A tyrosine set among aspartates marked one edge of the binding site on the target, a PIN domain-containing protein from Catellatospora. Beside this acidic patch lay a short strand and a helix bearing leucine and valine side chains. The binder was a nanobody (VHH) that reached across all three.

The target sequence was: MNIHVVLDSSALAAYARLDSLAVGELITVVAENGGTVGVPAPVFADTYRVVDGDERKRLTRLLTDDLYTLILPMLADDLLDVAELSLRLPLPLAHAVTQTRRHGASLATFEPGTVRADLDDYDVLSLN

The starting nanobody was: EVQLVESGGGLVQAGGSLRLSCVASGIDIKYHYLAWYRQPPGNERDWVATIVGRNIMYADSVKGRFTVSRDNAKNTLYLQMNSLEPEDTATYYCWDLQNDIWGQGTLVTVSS

Here is the predicted structure of the unmutated complex.
């Protein structure tokens, strides 16, 4: 299973809140093109706690929708990279950056400036 | 204003090659999810290929014959089409997901 795109908290929150159709379209198009969108586990948890009950229902459907998205776990193999980044970045974003690098993916974000020091331009998919 | 302009279409014999261009303005293509689609005469628009970041994906019908590339300095997306078949006859469009913008299309006709 190829992870082509990883979501950060800004993207996942926009998906849950229906603030933009871009993330839903991205998930659909990536799946139609034979890829998968990765949702880092800490990003899921971070988003869940800040959205409301109806928005949480949208998020929880991602846990059962294994054809279009994959929840990316925090594993021992990633701990040092995540820990080092988390000295400067929020922990969910540190994990998302680590996963983006590990999979050779692009990070989908509404806040590309937050990762400029940590990802090359090609690794950032700016959602505006 | 975001615009995509395709060019390079034309008439070619089966087995031949063409290179299509999609010149973008109003966006920086290196940050964008971009795709080629085609619409055969009298049919629906079909996905051909996608480029996002370092990843390139192809429809099964074109794998091994078509190649996507981009030139960030020219803000241009390319589709190199080799070993063309009459079934490849279509109007080819480039598409930008983030703005939901299509080009006007360029016609490719492959004669038998």

All structures here were computer models, and every effect on binding was predicted from them rather than measured. Residues are numbered sequentially along each chain, not by an antibody scheme. Each trial made one substitution in the reference, meaning the best design up to that point.

The first trial, p.Gly53Leu, replaced a CDR2 glycine that only grazed the target's Ser106 and Tyr122. As far as predicted binding went, it was strongly detrimental, and the starting design remained the reference. The variant could not be placed confidently on the target. Glycine fits tight spaces and allows unusual backbone angles, and leucine may have failed on either count.

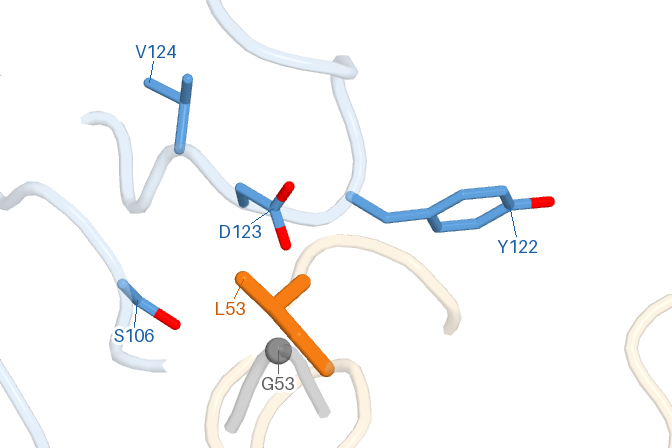
The site of p.Gly53Leu, with the old residue in gray, the new one in orange and target Ser106, Tyr122, Asp123 and Val124 in blue. Dashes in these pictures mark polar contacts in a single prediction; the text counts only contacts that most of the models share.

In CDR1, p.Tyr31Gly removed a ring that lay against target Asp121 and hydrogen-bonded to it; the tyrosine's backbone also bonded to that of target Ser126. The modelling suggested much better binding, and this variant became the reference. Gly31 merely brushed target Asp121, Val124, Leu125 and Ser126, and binder Trp47 lost its hydrogen bond to target Asn33. These losses did not explain the gain, though the ring may have crowded the interface or strained the loop.

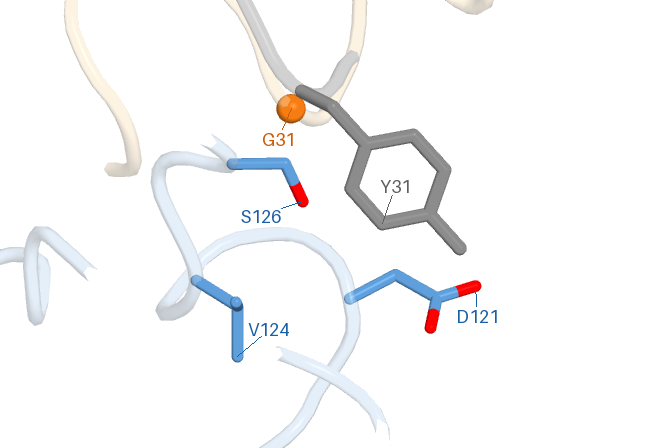
The p.Tyr31Gly substitution beside target Asp121, Val124 and Ser126.

Next door, p.Lys30Ile changed a lysine that rested on target Asp121 and Tyr122 and formed a salt bridge with the aspartate. Applied to this binder, it was predicted to be beneficial, and it was carried forward with Gly31. Ile30 kept the packing against both residues without the charge pair. An exposed salt bridge often barely repays the cost of displacing water, so a less flexible, nonpolar side chain may have served better.

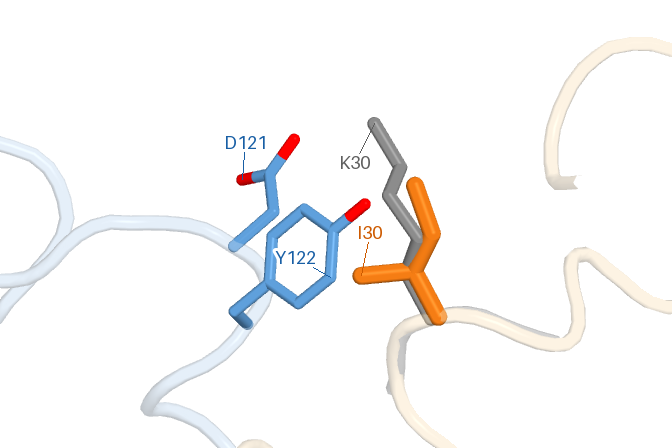
The p.Lys30Ile substitution with target Asp121 and Tyr122.

In CDR3, p.Asn99Gly removed a side chain that had only glancing contact with target Asn128. The variant was predicted to bind on a par with the reference and was not kept. Gly99 had no consistent partner, and binder Val52 came away from target Leu125. The asparagine apparently contributed little.

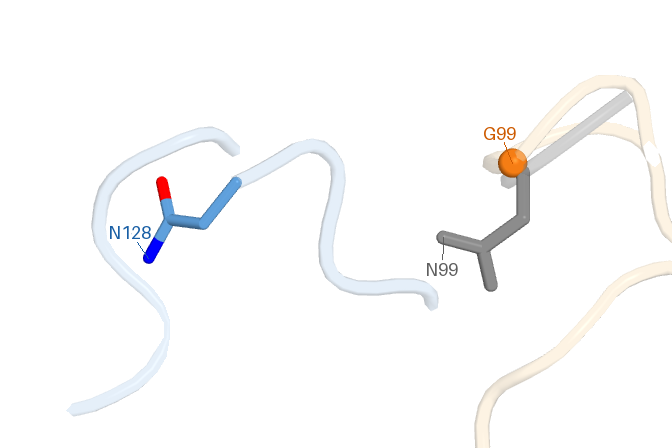
The p.Asn99Gly substitution near target Asn128.

The p.Arg54Gln trial altered the CDR2 arginine that formed salt bridges with target Asp120 and Asp123. Here the prediction was that binding fell sharply, so the arginine stayed. Gln54 offered only a hydrogen bond to Asp123, and binder Val52 lost contact with target Leu125. A shorter, neutral amide probably could not stand in for a positive group spanning both carboxylates.

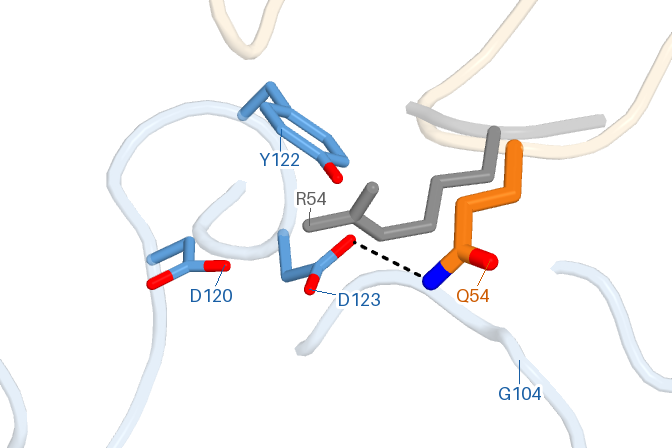
The p.Arg54Gln substitution among target Gly104, Asp120, Tyr122 and Asp123.

With p.Gly53Ile, a β-branched side chain went where glycine had skimmed target Ser106 and Tyr122. For computed binding this was highly detrimental, and the reference stood. No reliable bound arrangement emerged. As with leucine, the likely cause was too little room or a loop shape that depended on glycine.

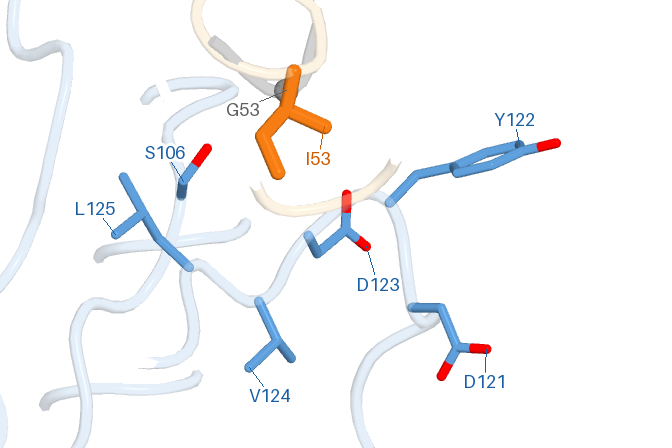
The p.Gly53Ile substitution with target Ser106 and Asp121 through Leu125.

The p.Leu97Tyr substitution enlarged a CDR3 residue that sat against Leu26 and Val29 of the target helix. The models suggested essentially unchanged binding, and leucine was retained. Tyr97 contacted target Glu25, Leu26, Leu125 and Leu127 and hydrogen-bonded to the backbone of Ala22, while binder Arg54 gained packing against target Asp123. However, binder Tyr33 left target Leu26, binder Val52 left target Leu125, and binder Gln98 lost its bond to target Ser126. The gains and losses plausibly cancelled.

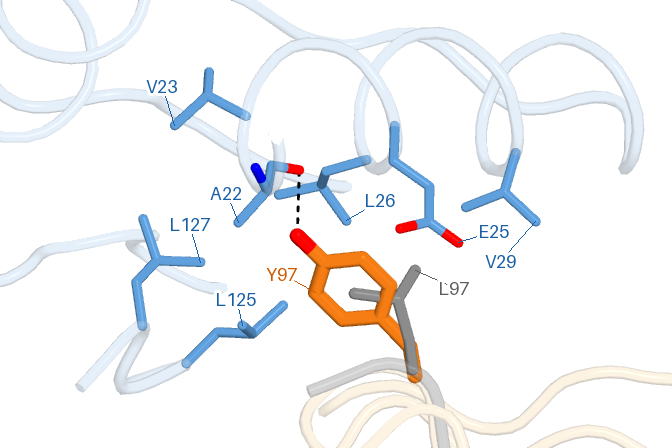
The p.Leu97Tyr substitution with target Ala22, Glu25, Leu26, Val29, Leu125 and Leu127.

In CDR2, p.Thr50Leu replaced a threonine that hydrogen-bonded to target Asn33. In this nanobody it was predicted to be very damaging to binding and was discarded. The models gave no trustworthy complex to inspect. Leucine lacks a hydroxyl and is larger, so it may have both removed a polar partner for Asn33 and crowded it.

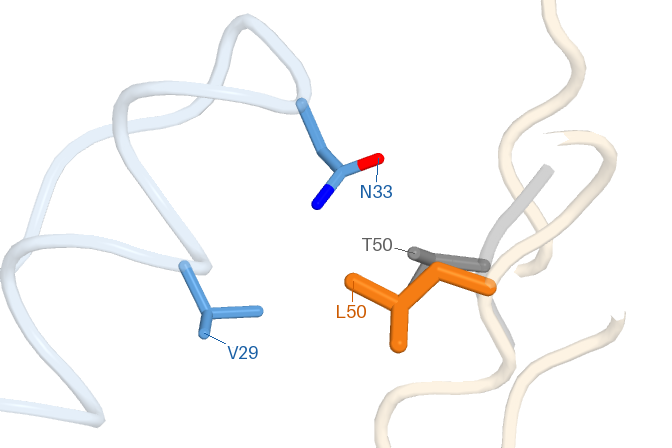
The p.Thr50Leu substitution near target Val29 and Asn33.

The p.Leu97Ile trial swapped the leucine lying on target Leu26 and Val29 for its isomer. The result was expected to be a far poorer binder than the reference and was set aside. Ile97 reached only Val29, although binder Trp47 regained its hydrogen bond to target Asn33. Since leucine and tyrosine both touched Leu26 and fared alike, reaching that residue may have mattered, or branching next to the backbone may have distorted the loop.

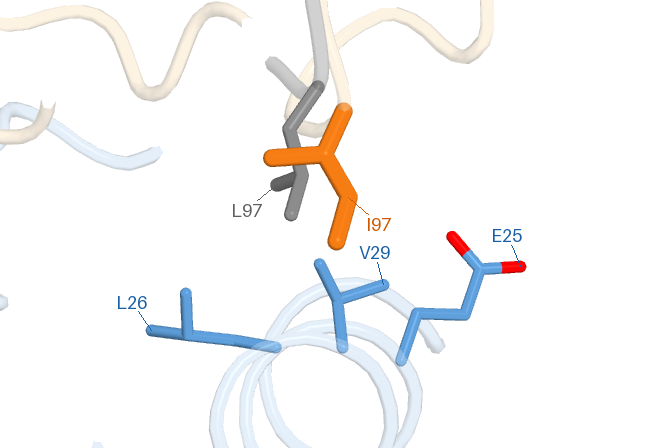
The p.Leu97Ile substitution with target Glu25, Leu26 and Val29.

With p.Ile56Glu, a negative charge entered a CDR2 position that had no persistent contact with the target. Predicted binding went up, and Glu56 joined Ile30 and Gly31 in the reference. The glutamate found no regular partner either, but other contacts shifted. Binder Tyr33 gained packing against target Leu125 while leaving Leu26, and binder Asn55 gained a hydrogen bond to target Asn2. Binder Val52 lost its contact with target Leu125, and binder Asn72 its hydrogen bond to target Tyr122. The benefit was presumably indirect, perhaps a small resettling of CDR2.

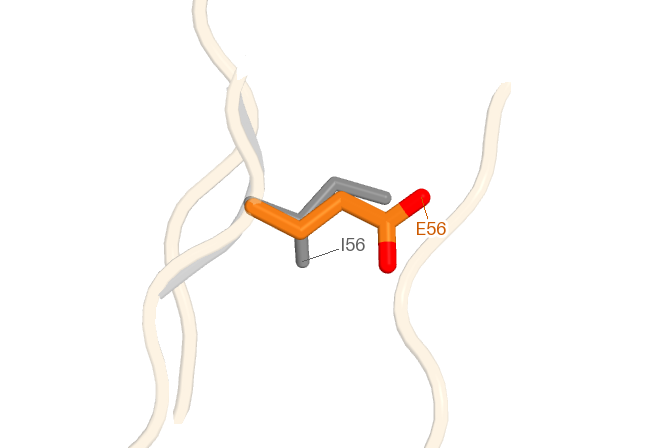
The p.Ile56Glu substitution, with no target residue near enough to be drawn.

The p.Gly53Phe trial placed an aromatic ring where glycine had lightly touched target Ser106 and Tyr122. As far as modelled binding went, it was severely detrimental, and glycine stayed. No convincing placement was found. A phenyl ring can stack on a tyrosine, but this loop probably could not accommodate one.

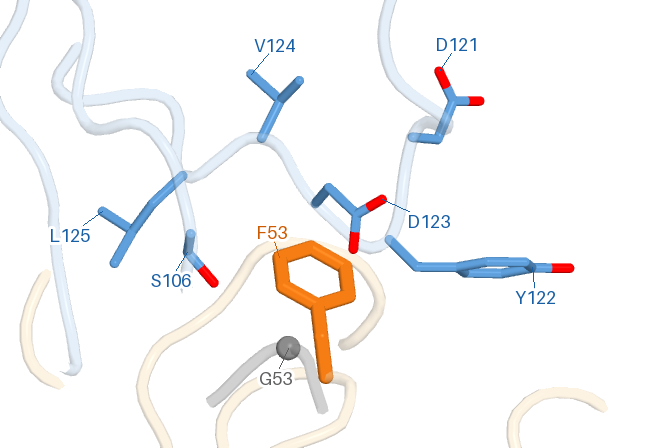
The p.Gly53Phe substitution with target Ser106 and Asp121 through Leu125.

The p.Arg54His substitution replaced an arginine that by now hydrogen-bonded to target Tyr122 and lay against Tyr122 and Asp123, besides bridging Asp120 and Asp123. The calculation suggested poorer binding, and the reference was unchanged. His54 still leaned on Tyr122 and hydrogen-bonded to Asp123 but formed no salt bridge. Being shorter and mostly uncharged at neutral pH, histidine likely filled only part of the arginine's role.

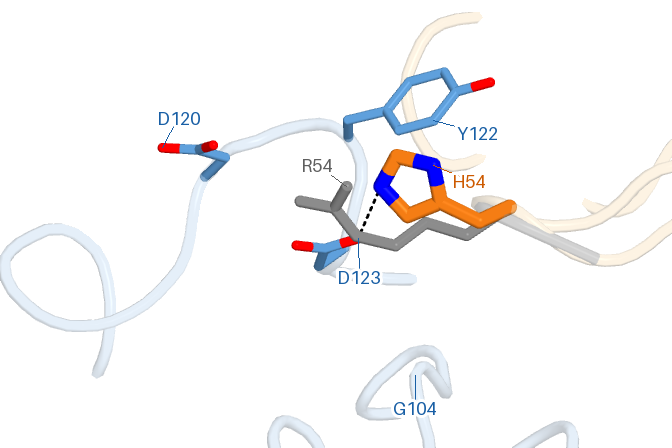
The p.Arg54His substitution among target Gly104, Asp120, Tyr122 and Asp123.

One position along, p.Asn55Thr changed an asparagine that rested on target His4 and hydrogen-bonded to target Asn2 and the backbone of Gly104. Applied to the reference, it was predicted to harm binding greatly and was not adopted. Thr55 kept only the His4 contact. Its hydroxyl probably lacked the reach and geometry that let the amide link separate stretches of the target chain.

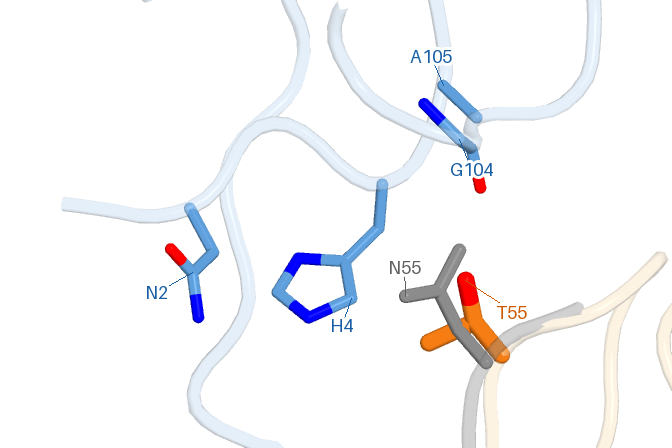
The p.Asn55Thr substitution with target Asn2, His4, Gly104 and Ala105.

With p.Arg54Gly, the whole side chain engaging target Asp120, Tyr122 and Asp123 was removed. This variant was expected to bind much more weakly than the reference, which was retained. Gly54 made only faint contact with Tyr122 and Asp123, and binder Asn55 lost its bond to target Asn2. Unlike the tyrosine at binder position 31, this large side chain appeared to be worth its space.

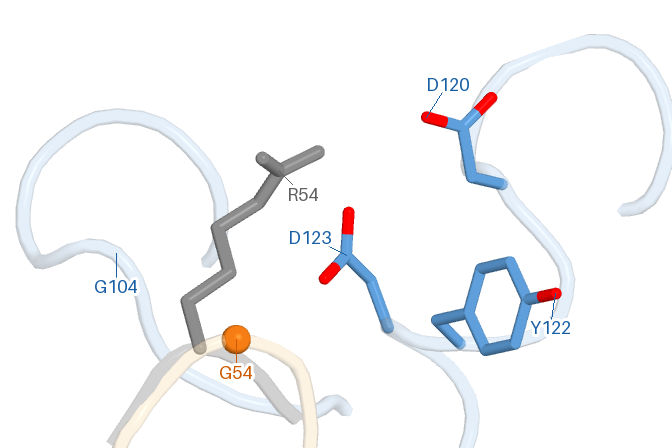
The p.Arg54Gly substitution beside target Gly104, Asp120, Tyr122 and Asp123.

The p.Arg54Tyr trial exchanged the same arginine, paired with target Asp120 and Asp123, for a long, polar aromatic residue. Computed binding was down steeply, and arginine was kept. Tyr54 hydrogen-bonded to target Asp120 and lay against it and Tyr122. Binder Tyr33 and Asn72 recovered their contacts with target Leu26 and Tyr122, respectively, while binder Asn55 and Gln98 lost theirs with target Asn2 and Leu125. Taken with glutamine, histidine and glycine, this suggested that neither bulk nor hydrogen bonding could replace a far-reaching positive charge.

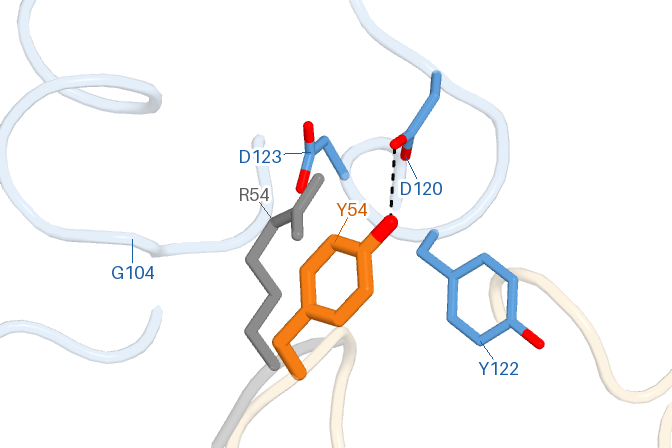
The p.Arg54Tyr substitution with target Gly104, Asp120, Tyr122 and Asp123.

The p.Gly53Met substitution put a flexible, unbranched chain in place of the glycine that brushed target Ser106 and Tyr122. In terms of predicted binding it was strongly detrimental, and it was dropped. Again the models yielded no dependable complex. That even methionine fared this way argued against branching or rigidity alone as the cause, leaving size or backbone geometry as the likelier explanation.

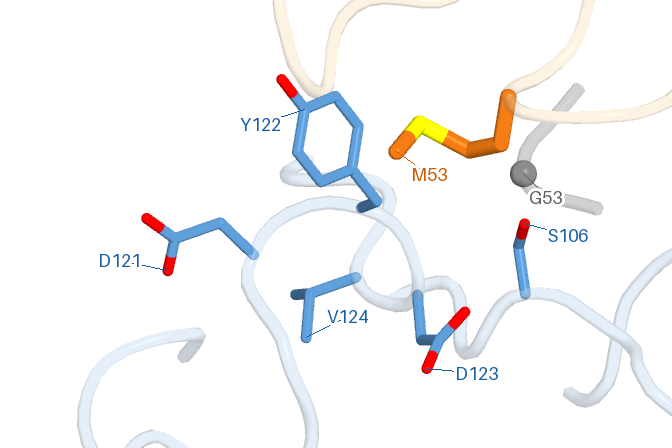
The p.Gly53Met substitution with target Ser106 and Asp121 through Val124.

In CDR3, p.Gln98Trp replaced a glutamine that lay against target Leu125 and hydrogen-bonded to the backbone of Ser126. The modelling pointed to much poorer binding, so glutamine remained. Trp98 preserved the Ser126 bond but packed against target Ala22, Leu26 and Leu127 instead. Binder Tyr33 shifted from target Leu125 to Leu26, and the backbone of binder Gly53 gained a bond to target Ser106. Meanwhile, binder Asn55 lost its bond to target Asn2, and binder Leu97 left target Val29. The bulky indole may have made its new contacts by pushing the interface into a poorer fit.

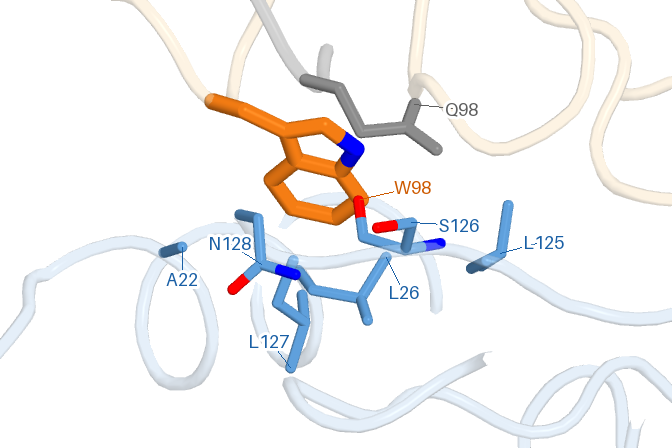
The p.Gln98Trp substitution with target Ala22, Leu26 and Leu125 through Asn128.

With p.Gly31Lys, a positive side chain was added where glycine had skirted target Asp121, Tyr122 and the strand from Val124 to Ser126. In this binder it was predicted to be detrimental, and glycine was kept. Like the original tyrosine, Lys31 rested on Asp121 and made a backbone hydrogen bond with Ser126, but no salt bridge formed. Binder Tyr33 and Val52 regained target Leu26 and Leu125, respectively, while binder Asn55 and Gln98 lost target Asn2 and Leu125. Both large residues tried here trailed glycine, suggesting that space or flexibility mattered more than their contacts.

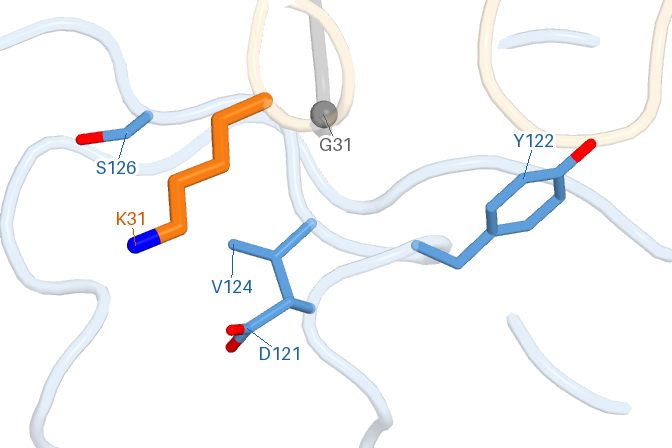
The p.Gly31Lys substitution beside target Asp121, Tyr122, Val124 and Ser126.

The p.Tyr33Lys trial changed the CDR1 tyrosine that nestled against target Val29, Val30 and Leu125 and hydrogen-bonded to target Asn33. The variant was predicted to be a far weaker binder than the reference and was not kept. Its position on the target was too uncertain for contacts to be assigned. Losing the ring and bringing a charge into a nonpolar patch would both plausibly have been costly.

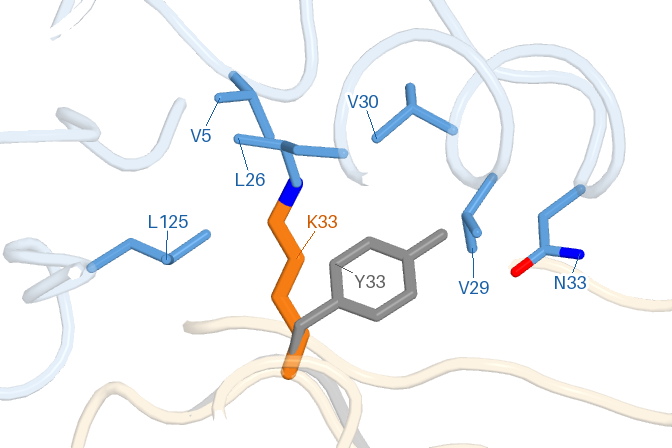
The p.Tyr33Lys variant laid onto the reference's pose, with target Val5, Leu26, Val29, Val30, Asn33 and Leu125.

The best design overall was p.Lys30Ile/p.Tyr31Gly/p.Ile56Glu. It had a confidently modelled interface and was predicted to bind far better than the starting nanobody.

Its sequence was: EVQLVESGGGLVQAGGSLRLSCVASGIDIIGHYLAWYRQPPGNERDWVATIVGRNEMYADSVKGRFTVSRDNAKNTLYLQMNSLEPEDTATYYCWDLQNDIWGQGTLVTVSS

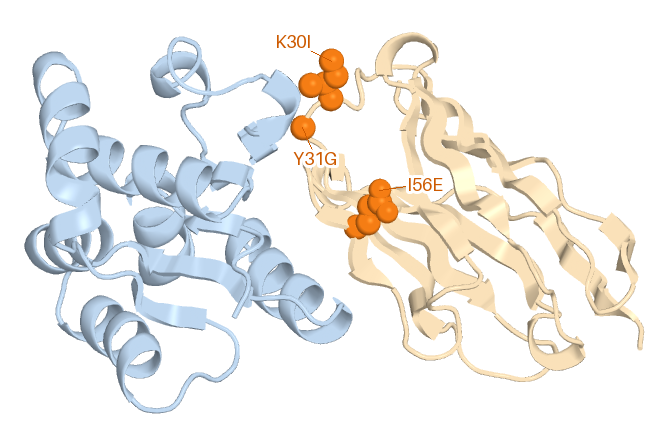
The whole final complex, with the target in pale blue, the binder in pale orange and the side chains changed by p.Lys30Ile/p.Tyr31Gly/p.Ile56Glu as orange spheres.

For this target, the predictions favored a binder that met the acidic patch with a long positive side chain, Arg54, reaching target Asp120 and Asp123. They favored nonpolar cover for the helix and adjoining strand, with binder Tyr33 over target Val29, Val30 and Leu125, and leucine or tyrosine at binder position 97 reaching target Leu26. Around these they preferred well-fitted polar residues: binder Thr50 for target Asn33, binder Asn55 for target Asn2 and Gly104, and binder Gln98 along target Leu125 and Ser126. Elsewhere on the binder, they favored isoleucine at 30, glutamate at 56 despite its lack of a steady partner, and glycine at 31 and 53, although small alternatives such as alanine were not tried. They weighed against bulk at binder positions 31, 50, 53 and 98, loss of the charge at 54, lysine at 33, threonine at 55 and isoleucine at 97. Added contacts alone were a poor guide to predicted binding, especially when they displaced existing ones.